# Sequence changes in a minibinder against a cupin type-2 domain-containing protein

The target is a cupin type-2 domain-containing protein from *Desulfovibrio subterraneus*.

Target sequence: MLNNPFLNSHIALADADICCSEVSWNPHPAFTGVALRHMVTSGHTQGRFSIHLVRVDPGCVLETHNHPDNWEFHSVVSGSARCELDGRITEYAAGVCGVMPQGVAHKVVAGDDGVFILATFVPALL

Starting binder sequence: GRKIIKNKPFLEKAMAEIRKSPDENEEQVKMQLQYGMDIAKGRERGEVSEKQVEAAKKVLEDVIKKYPDSFYAEVAKALLEDLQ

This is the structural model for those sequences.
């Protein structure tokens, strides 16, 4: 049974800490079974980047989309998924990473246990 | 397919201002507006389906229902206008 250390840890800033357990889950506006914790946002980085913990529930799908203004980096924390990036399929498991170039379509189909992905956006998404 | 974003100067400025807001209780509406903005830009580039546009419209309509007479609703209405 693998732990998700980003649920209850902290994020050290230059002069403060963010308590991860106090960061709310926000349902994705369009994709059922997808929710995000906005861990590091524009306010923390002067818009330079943002970091979000993404949860895709078992059998749920982060449907095909792109980000017209942002590069995105996935760091798979736990669980499993199949990522389709511009037609190329990568099996996600803990430690697998994905680079989503600006404007390039991607899709994430969660496995039977779901998946947690730490997603970094450059520049900040939120 | 492609359709320009007529309200782009207003929308770019408004989204930048919204991202500066510190209110943690507004993170959901910020995400809804960002989703709408991404779909509008994707449509401008011919990179989104009709289904994605319709989904974005419903998300933006929810913003207007939840936050009537707000700056968020003003932004949502501008995005909806461009998605018509």
């Amino acid at each position: 049974m693998l732990n998700n250390p980003f649920l209850n840890s902290h994020i050290a800033l230059a002069d403060a800490d963010i308590c991860c357990s106090e960061v709310s889950w926000n349902p994705h506006p369009a994709f059922t079974g997808v929710a995000l914790r906005h861990m590091v946002t524009s306010g923390h980085t002067q818009g330079r980047f943002s970091i979000h913990l993404v949860r895709v529930d078992p059998g749920c799908v982060l449907e095909t989309h792109n980000h017209p203004d942002n590069w995105e980096f996935h760091s798979v924390v736990s669980g499993s998924a199949r990522c389709e990036l511009d037609g190329r399929i990568t099996e996600y498991a803990a430690g697998v990473c994905g680079v989503m170039p600006q404007g390039v379509a991607h899709k994430v189909v969660a496995g039977d246990d779901g998946v947690f992905i730490l997603a970094t956006f450059v520049p900040a998404l939120l | 397919g492609r359709k320009i974003i007529k309200n782009k100067p207003f929308l770019e400025k408004a989204m930048a201002e919204i991202r500066k807001s510190p209110d943690e209780n507004e993170e959901q509406v910020k995400m809804q507006l960002q989703y709408g903005m991404d779909i509008a830009k994707g449509r401008e580039r011919g990179e989104v389906s009709e289904k994605q546009v319709e989904a974005a419209k419903k998300v933006l309509e929810d913003v207007i229902k939840k936050y009537p007479d707000s700056f968020y609703a003003e932004v949502a209405k501008a995005l909806l206008e461009d998605l018509q």

All structures and effects on binding reported here come from computation, not from experiment.

## Step 1: Lys30→Met, Gln34→His

Relative to the starting binder, which is the first template, Lys30→Met with Gln34→His is predicted to disfavor complex formation. On the binder's second helix, Met30 packs against target Leu126, which the lysine only grazed. His34 keeps the glutamine's contact with target Leu125 but not with Leu126. This trade does not clearly explain the decline, and the template stands.

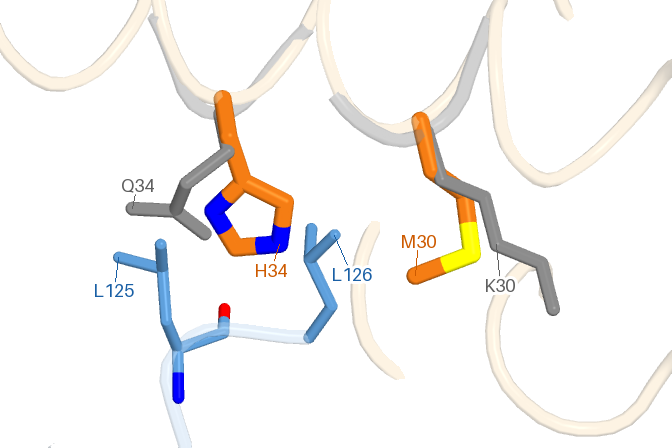
Gln34→His and Lys30→Met beside target Leu125 and Leu126, with old side chains gray, new ones orange and target residues blue. Each close-up shows one of several predicted models, with close polar atoms joined by dashes; only those that persist from model to model count as bonds in the text.

## Step 2: Glu27→Leu, Glu47→Lys

The model suggests that Glu27→Leu with Glu47→Lys raises affinity. Leu27, on the second helix, lies against target His38 as the glutamate did, and a nonpolar side chain may be cheaper to bury there. Loop residue 47 only brushes target Asn66 and Gly103 in either form. Both changes enter the template, their contributions unresolved.

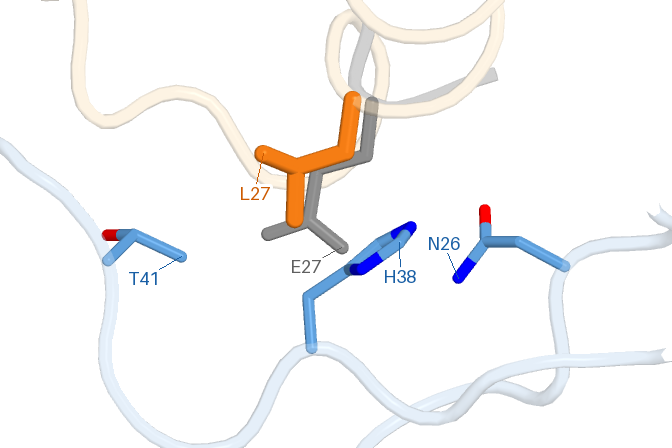
Glu27→Leu with target Asn26, His38 and Thr41.

## Step 3: Pro22→Ala, Asp38→Glu, Gly42→Asn

Per the model, Pro22→Ala, Asp38→Glu and Gly42→Asn together enhance recognition of the target. Where glycine scarcely reached target Pro68, Asn42 packs against it and hydrogen-bonds to target Asn66. Glu38 retains the aspartate's hydrogen bond to target His67 and its Pro68 contact, and adds packing on His67. Loop residue 22 stays off the interface. The second helix thus appears to grip this target loop more fully, and all three changes are carried forward.

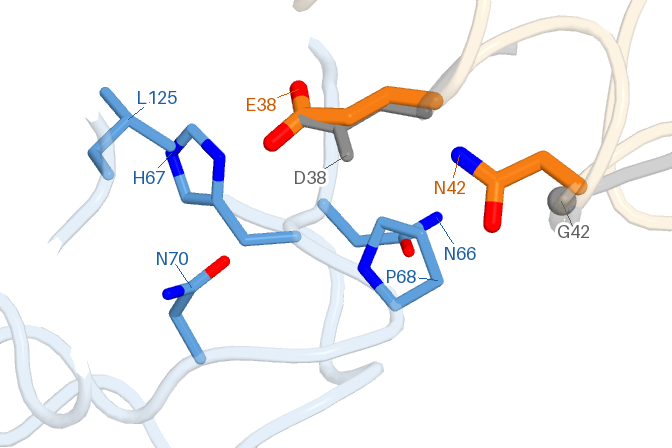
Asp38→Glu and Gly42→Asn with target Asn66, His67, Pro68, Asn70 and Leu125.

## Step 4: Glu24→Ser, Asn42→Met, Arg45→Tyr

For this binder, Glu24→Ser, Asn42→Met and Arg45→Tyr are predicted to hinder binding severely. The binder adopts another pose, in which none of the three holds a steady contact. Glu24 had none and Arg45 only skimmed target Pro68, so losing the hold of Asn42 on target Asn66 and Pro68 is a plausible cause. The template is retained.

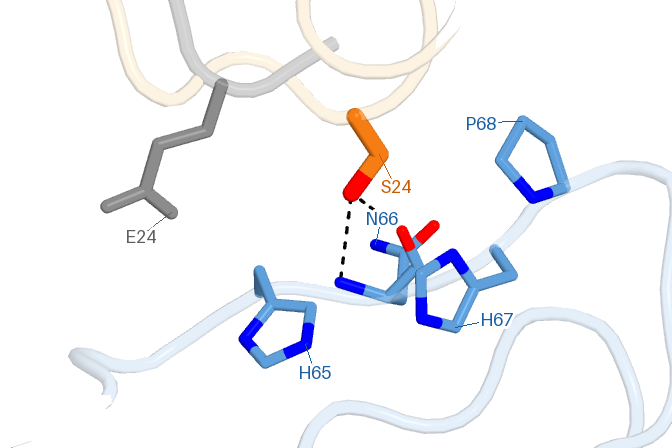
Glu24→Ser, with the old binder laid onto the new pose, and target His65, Asn66, His67 and Pro68.

## Step 5: Lys30→Met, Glu38→Leu, Gln52→Ser

The predicted change in binding for Lys30→Met, Glu38→Leu and Gln52→Ser is a large decrease. The variant cannot be placed reliably, so its contacts are unknown. Leucine cannot form the hydrogen bond from Glu38 to target His67, and serine may be too short to replace that from Gln52, on the third helix, to the backbone of target Thr64. The changes are dropped.

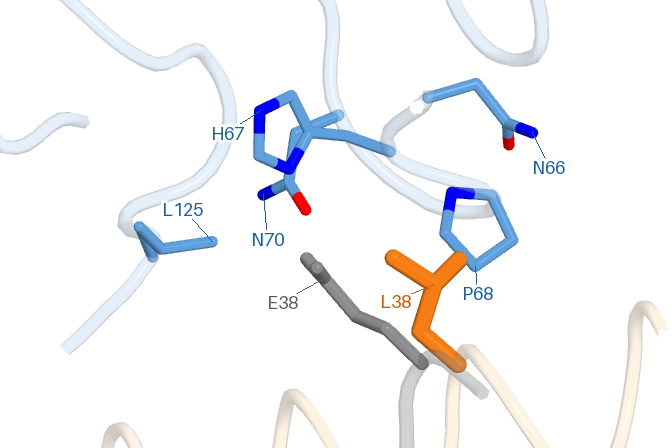
Glu38→Leu, with the variant laid onto the earlier design's pose, and target Asn66, His67, Pro68, Asn70 and Leu125.

## Step 6: Glu24→Tyr, Gln28→Tyr, Gln34→Met

The computed consequence of Glu24→Tyr, Gln28→Tyr and Gln34→Met is greatly weakened binding. Tyr28 rests on target Asn26 and Pro27 but lacks the glutamine's hydrogen bond to the Pro27 backbone. Met34 keeps target Leu126 and loses Leu125, while residue 24 remains unengaged. The pose shifts, perhaps because a bulky ring has replaced a well-placed polar anchor. The template is unchanged.

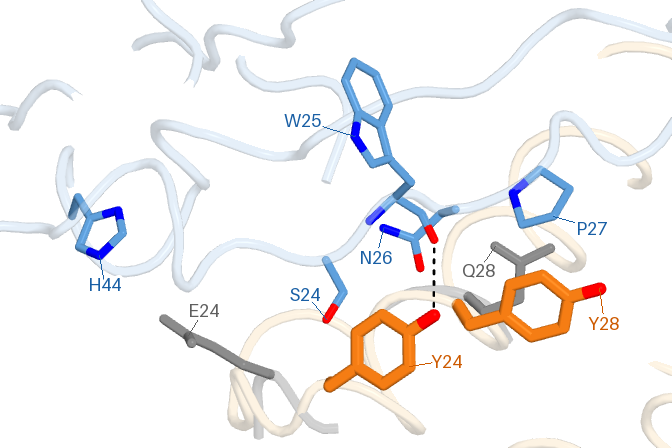
Glu24→Tyr and Gln28→Tyr with target Ser24, Trp25, Asn26, Pro27 and His44.

## Step 7: Lys20→Ala, Lys57→Arg

Relative to the template, Lys20→Ala with Lys57→Arg seems to leave predicted complex formation essentially unaffected. Neither lysine, on the first and third helices respectively, has a lasting target contact. Ala20 just brushes target Ser42 and Arg57 gains nothing, consistent with peripheral positions. Neither change is adopted.

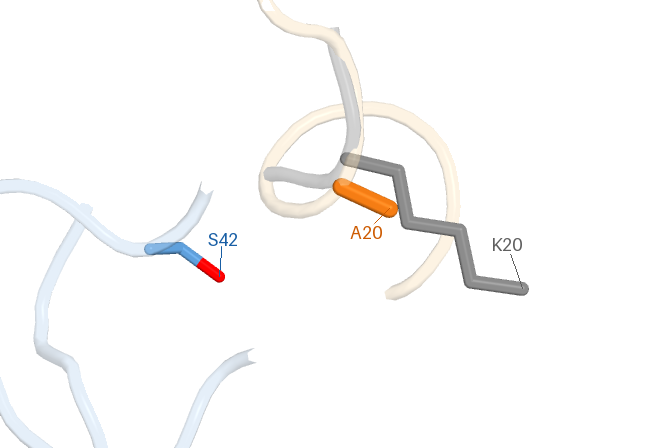
Lys20→Ala beside target Ser42.

## Step 8: Leu27→Met, Gln34→Phe, Glu38→Leu

The model suggests that Leu27→Met, Gln34→Phe and Glu38→Leu leave affinity far lower than before. Met27 adds target Leu126 to its His38 contact, and Phe34 covers the same two leucines as glutamine. Leu38 still packs on target His67 and Pro68, but without the hydrogen bond. Binder Met31 leaves target Leu36 and Leu126 for His38, and binder Arg19 moves from Leu126 to Ser42 and the Ala124 backbone. Added hydrophobicity apparently cannot offset the lost bond and altered packing, and the template stands.

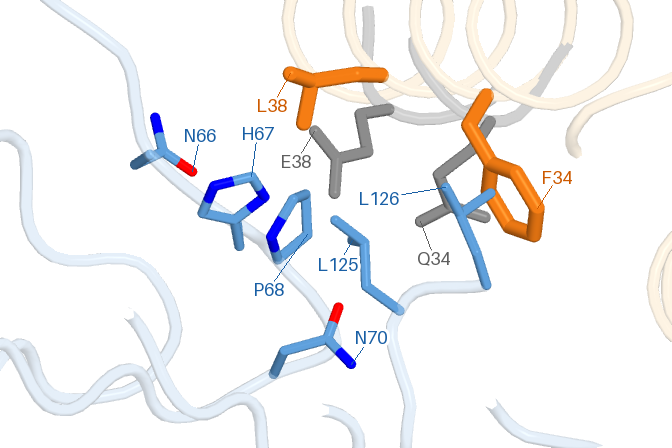
Glu38→Leu and Gln34→Phe with target Asn66, His67, Pro68, Asn70, Leu125 and Leu126.

## Step 9: Glu24→Ala, Lys41→Gln, Gln52→Gly

Per the model, Glu24→Ala, Lys41→Gln and Gln52→Gly probably impair recognition. Gln41 stays on target Pro68 but replaces the lysine's salt bridge to target Asp69 with a hydrogen bond. Gly52 gives up the bond to the target Thr64 backbone, Ala24 merely grazes target Asn26, and binder Arg19 leaves target Leu126. Either polar loss could contribute. The variant is set aside.

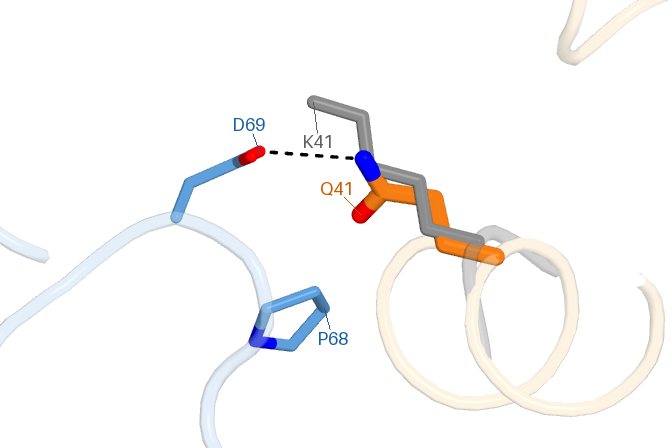
Lys41→Gln with target Pro68 and Asp69.

## Step 10: Glu38→Arg, Asn42→Glu, Val59→Leu

For this binder, Glu38→Arg, Asn42→Glu and Val59→Leu are expected to hinder binding severely. No dependable pose emerges, so any explanation is tentative. The changes reverse the charge facing target His67, put an acid in place of the amide bonded to target Asn66, and enlarge a third-helix residue that sits against target Pro29. None is kept.

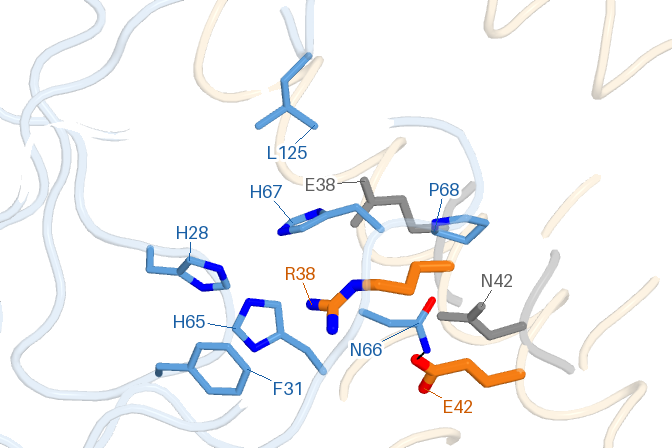
Glu38→Arg and Asn42→Glu with target His28, Phe31, His65, Asn66, His67, Pro68 and Leu125.

## Step 11: Met31→Leu, Asp62→Glu

For Met31→Leu with Asp62→Glu, the computed effect on binding is a large decrease. Met31 spans target His28, Pro29, Leu36 and Leu126, whereas Leu31, in a different pose, reaches only Pro29. Residue 62 is outside the interface in both forms. The likeliest reading is that branched leucine cannot follow methionine's long, flexible path. The template is retained.

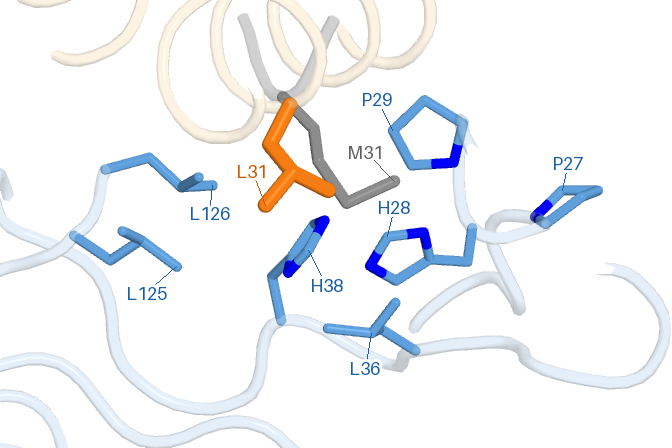
Met31→Leu with target Pro27, His28, Pro29, Leu36, His38, Leu125 and Leu126.

## Step 12: Ile4→Pro, Lys30→Ala, Glu38→Asp

The predicted consequence of Ile4→Pro, Lys30→Ala and Glu38→Asp is strengthened binding. The restored Asp38 keeps the hydrogen bond to target His67 and the Pro68 contact, though not the packing on His67. Loop residue 4 makes no steady contact, and Ala30, like the lysine, only skims target Leu126. Elsewhere, binder Glu24 gains a hydrogen bond to the target Ser24 backbone and binder Gln34 releases Leu126. The new bond may help, but the gain cannot be assigned to one change. All three enter the template.

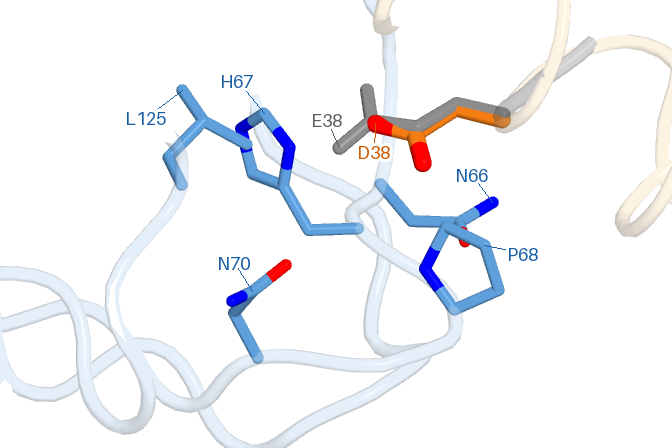
Glu38→Asp with target Asn66, His67, Pro68, Asn70 and Leu125.

## Step 13: Met31→Val, Gln32→Lys

Relative to the new template, Met31→Val with Gln32→Lys is predicted to disfavor complex formation. Val31 keeps target Pro29 and Leu126 but falls short of His28 and Leu36. Lys32 only grazes Pro29, against which the glutamine packed. Both changes thin the central packing, which probably explains the decline, and they are dropped.

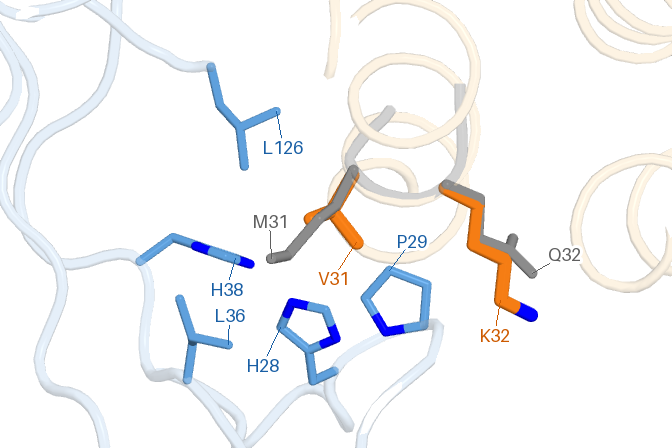
Met31→Val and Gln32→Lys with target His28, Pro29, Leu36, His38 and Leu126.

## Step 14: Arg2→Tyr, Leu27→Asn, Asn42→Gly

The model suggests that Arg2→Tyr, Leu27→Asn and Asn42→Gly lower affinity. In this template Leu27 covers target His38 and Thr41, but Asn27 reaches only His38. Gly42 forfeits hydrogen bonds to the side chain and backbone of target Asn66 and most contact with Pro68. Residue 2 stays clear of the target. New contacts from binder Arg45 to Pro68 and binder Gln34 to target Leu126 apparently do not compensate. The template stands.

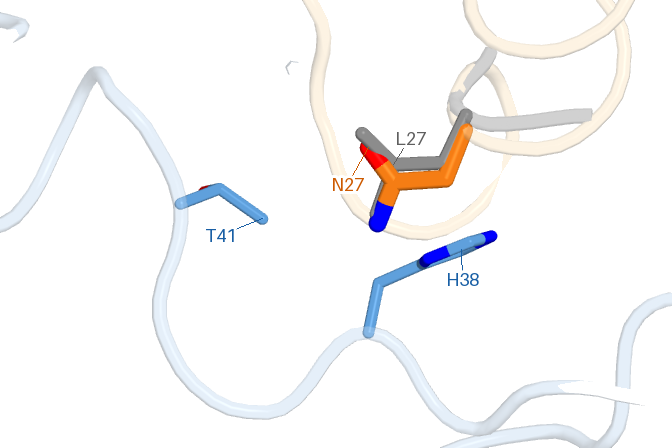
Leu27→Asn with target His38 and Thr41.

## Step 15: Tyr35→Phe, Asp38→Pro, Gln52→Glu

Per the model, Tyr35→Phe, Asp38→Pro and Gln52→Glu severely impair recognition. Phe35 preserves the tyrosine's packing on target His28, Pro29 and Ala30 and adds target Phe31, so suspicion falls on the other changes. Pro38 loses the bond to target His67 and may distort the helix. Glu52, lacking the amide donor, loses the bond to the target Thr64 backbone. Binder Glu24 also releases the target Ser24 backbone. The changes are not adopted.

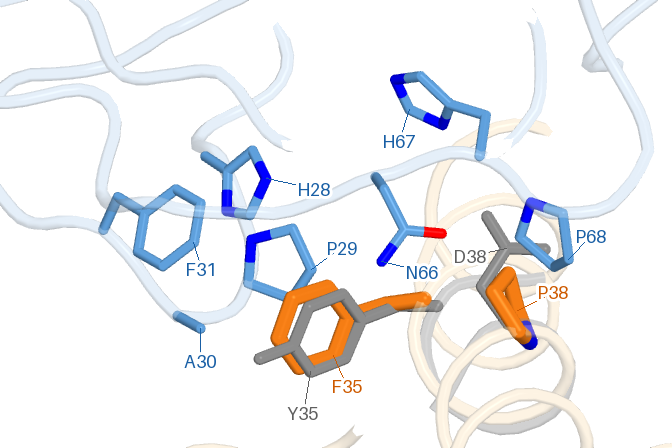
Tyr35→Phe and Asp38→Pro with target His28, Pro29, Ala30, Phe31, Asn66, His67 and Pro68.

## Step 16: Arg19→His, Asp38→Val

For this binder, Arg19→His with Asp38→Val is predicted to hinder binding greatly. His19, on the first helix, packs against target Leu126 as arginine did. Val38 retains target Pro68 but cannot hydrogen-bond to His67. That loss is the most evident cause, and extra packing by binder Gln28 on target Asn26 and binder Gln34 on Leu126 does not offset it. The template is unchanged.

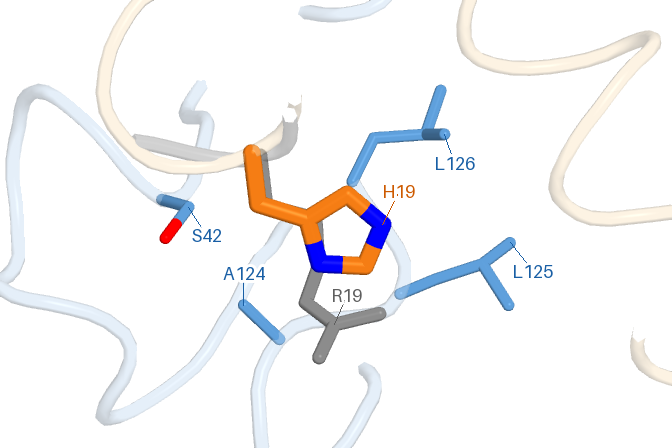
Arg19→His with target Ser42, Ala124, Leu125 and Leu126.

## Step 17: Glu24→Tyr, Met31→Ile, Gln32→Ile

The modelled change in binding for Glu24→Tyr, Met31→Ile and Gln32→Ile is a large decrease. The binder docks differently, and Tyr24 lies against target Phe31 and His65, without the glutamate's hydrogen bonds to target Ser24. Ile31 touches only target Pro29 and Leu125, and Ile32 moves from Pro29 to Leu126. A branched residue again seems a poor substitute for Met31, although the other changes may contribute. The variant is set aside.

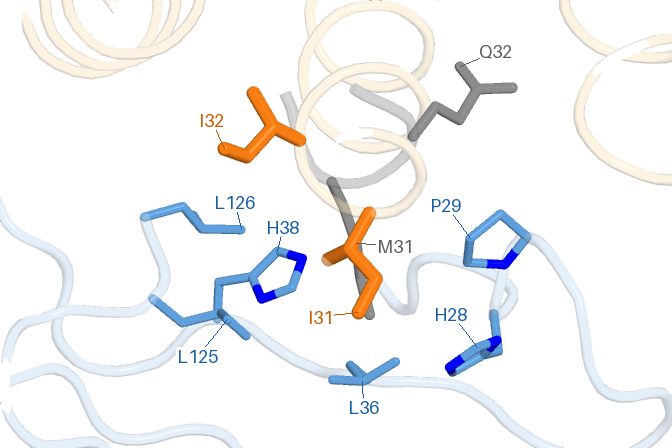
Met31→Ile and Gln32→Ile with target His28, Pro29, Leu36, His38, Leu125 and Leu126.

## Step 18: Ala30→Asn, Gln34→Asp, Asp38→Arg

The computed consequence of Ala30→Asn, Gln34→Asp and Asp38→Arg is greatly weakened binding. Arg38 still hydrogen-bonds to target His67 and packs on it and Pro68, so that bond alone is not sufficient. Asp34 moves from target Leu125 to Leu126, Asn30 only brushes Leu126, and binder Gln32 leaves target Pro29. The contacts do not fully explain the decline, but reversed charge at 38 or a carboxylate against leucine may matter. The template is retained.

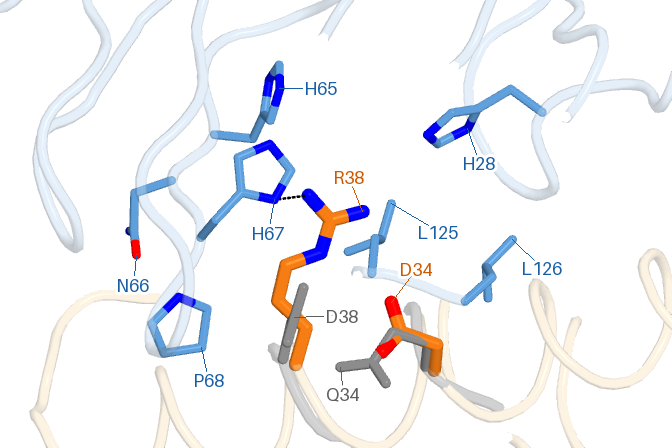
Asp38→Arg and Gln34→Asp with target His28, His65, Asn66, His67, Pro68, Leu125 and Leu126.

## The resulting design

The best design is the template from step 12, which has a confidently modelled interface and is predicted to bind far better than the starting binder. It carries Ile4→Pro, Pro22→Ala, Glu27→Leu, Lys30→Ala, Gly42→Asn and Glu47→Lys.

Final binder sequence: GRKPIKNKPFLEKAMAEIRKSADENELQVAMQLQYGMDIAKNRERGKVSEKQVEAAKKVLEDVIKKYPDSFYAEVAKALLEDLQ

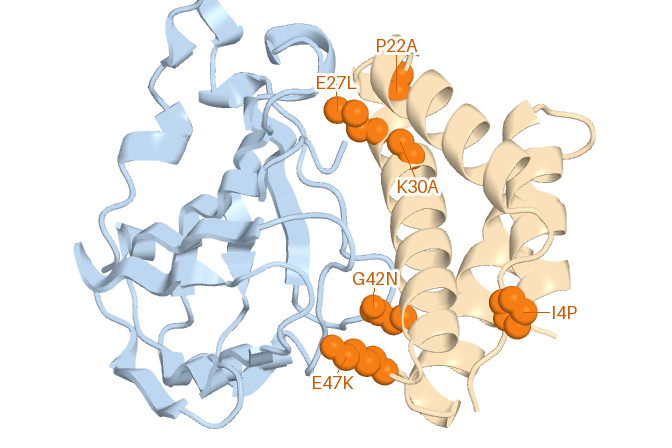
The whole final complex, with the target pale blue, the binder pale orange and side chains that differ from the start as orange spheres.

## What the predictions favor

The binder's second helix carries most of the interface. At its center, the predictions favor long, unbranched Met31 against target His28, Pro29, Leu36 and Leu126, with an aromatic residue at 35 over His28, Pro29 and Ala30. Around these, nonpolar Leu27 covers target His38 and Thr41, Gln32 and Val59 meet Pro29, Gln34 meets Leu125, and Arg19 meets Leu126.

Along the target loop from Thr64 to Asp69, they favor polar partners: an acid at binder position 38 for His67, Asn42 for Asn66, positively charged Lys41 for Asp69, and Gln52 for the Thr64 backbone. On the other side, binder Gln28 and Glu24 hydrogen-bond to target Pro27 and Ser24, respectively.

The predictions argue against branched residues at 31, against nonpolar residues, proline or arginine at 38, and against trading the hydrogen-bonding side chains for hydrophobic bulk. Because every step combines changes, the firmest inferences are those that recur, at positions 31, 38 and 42.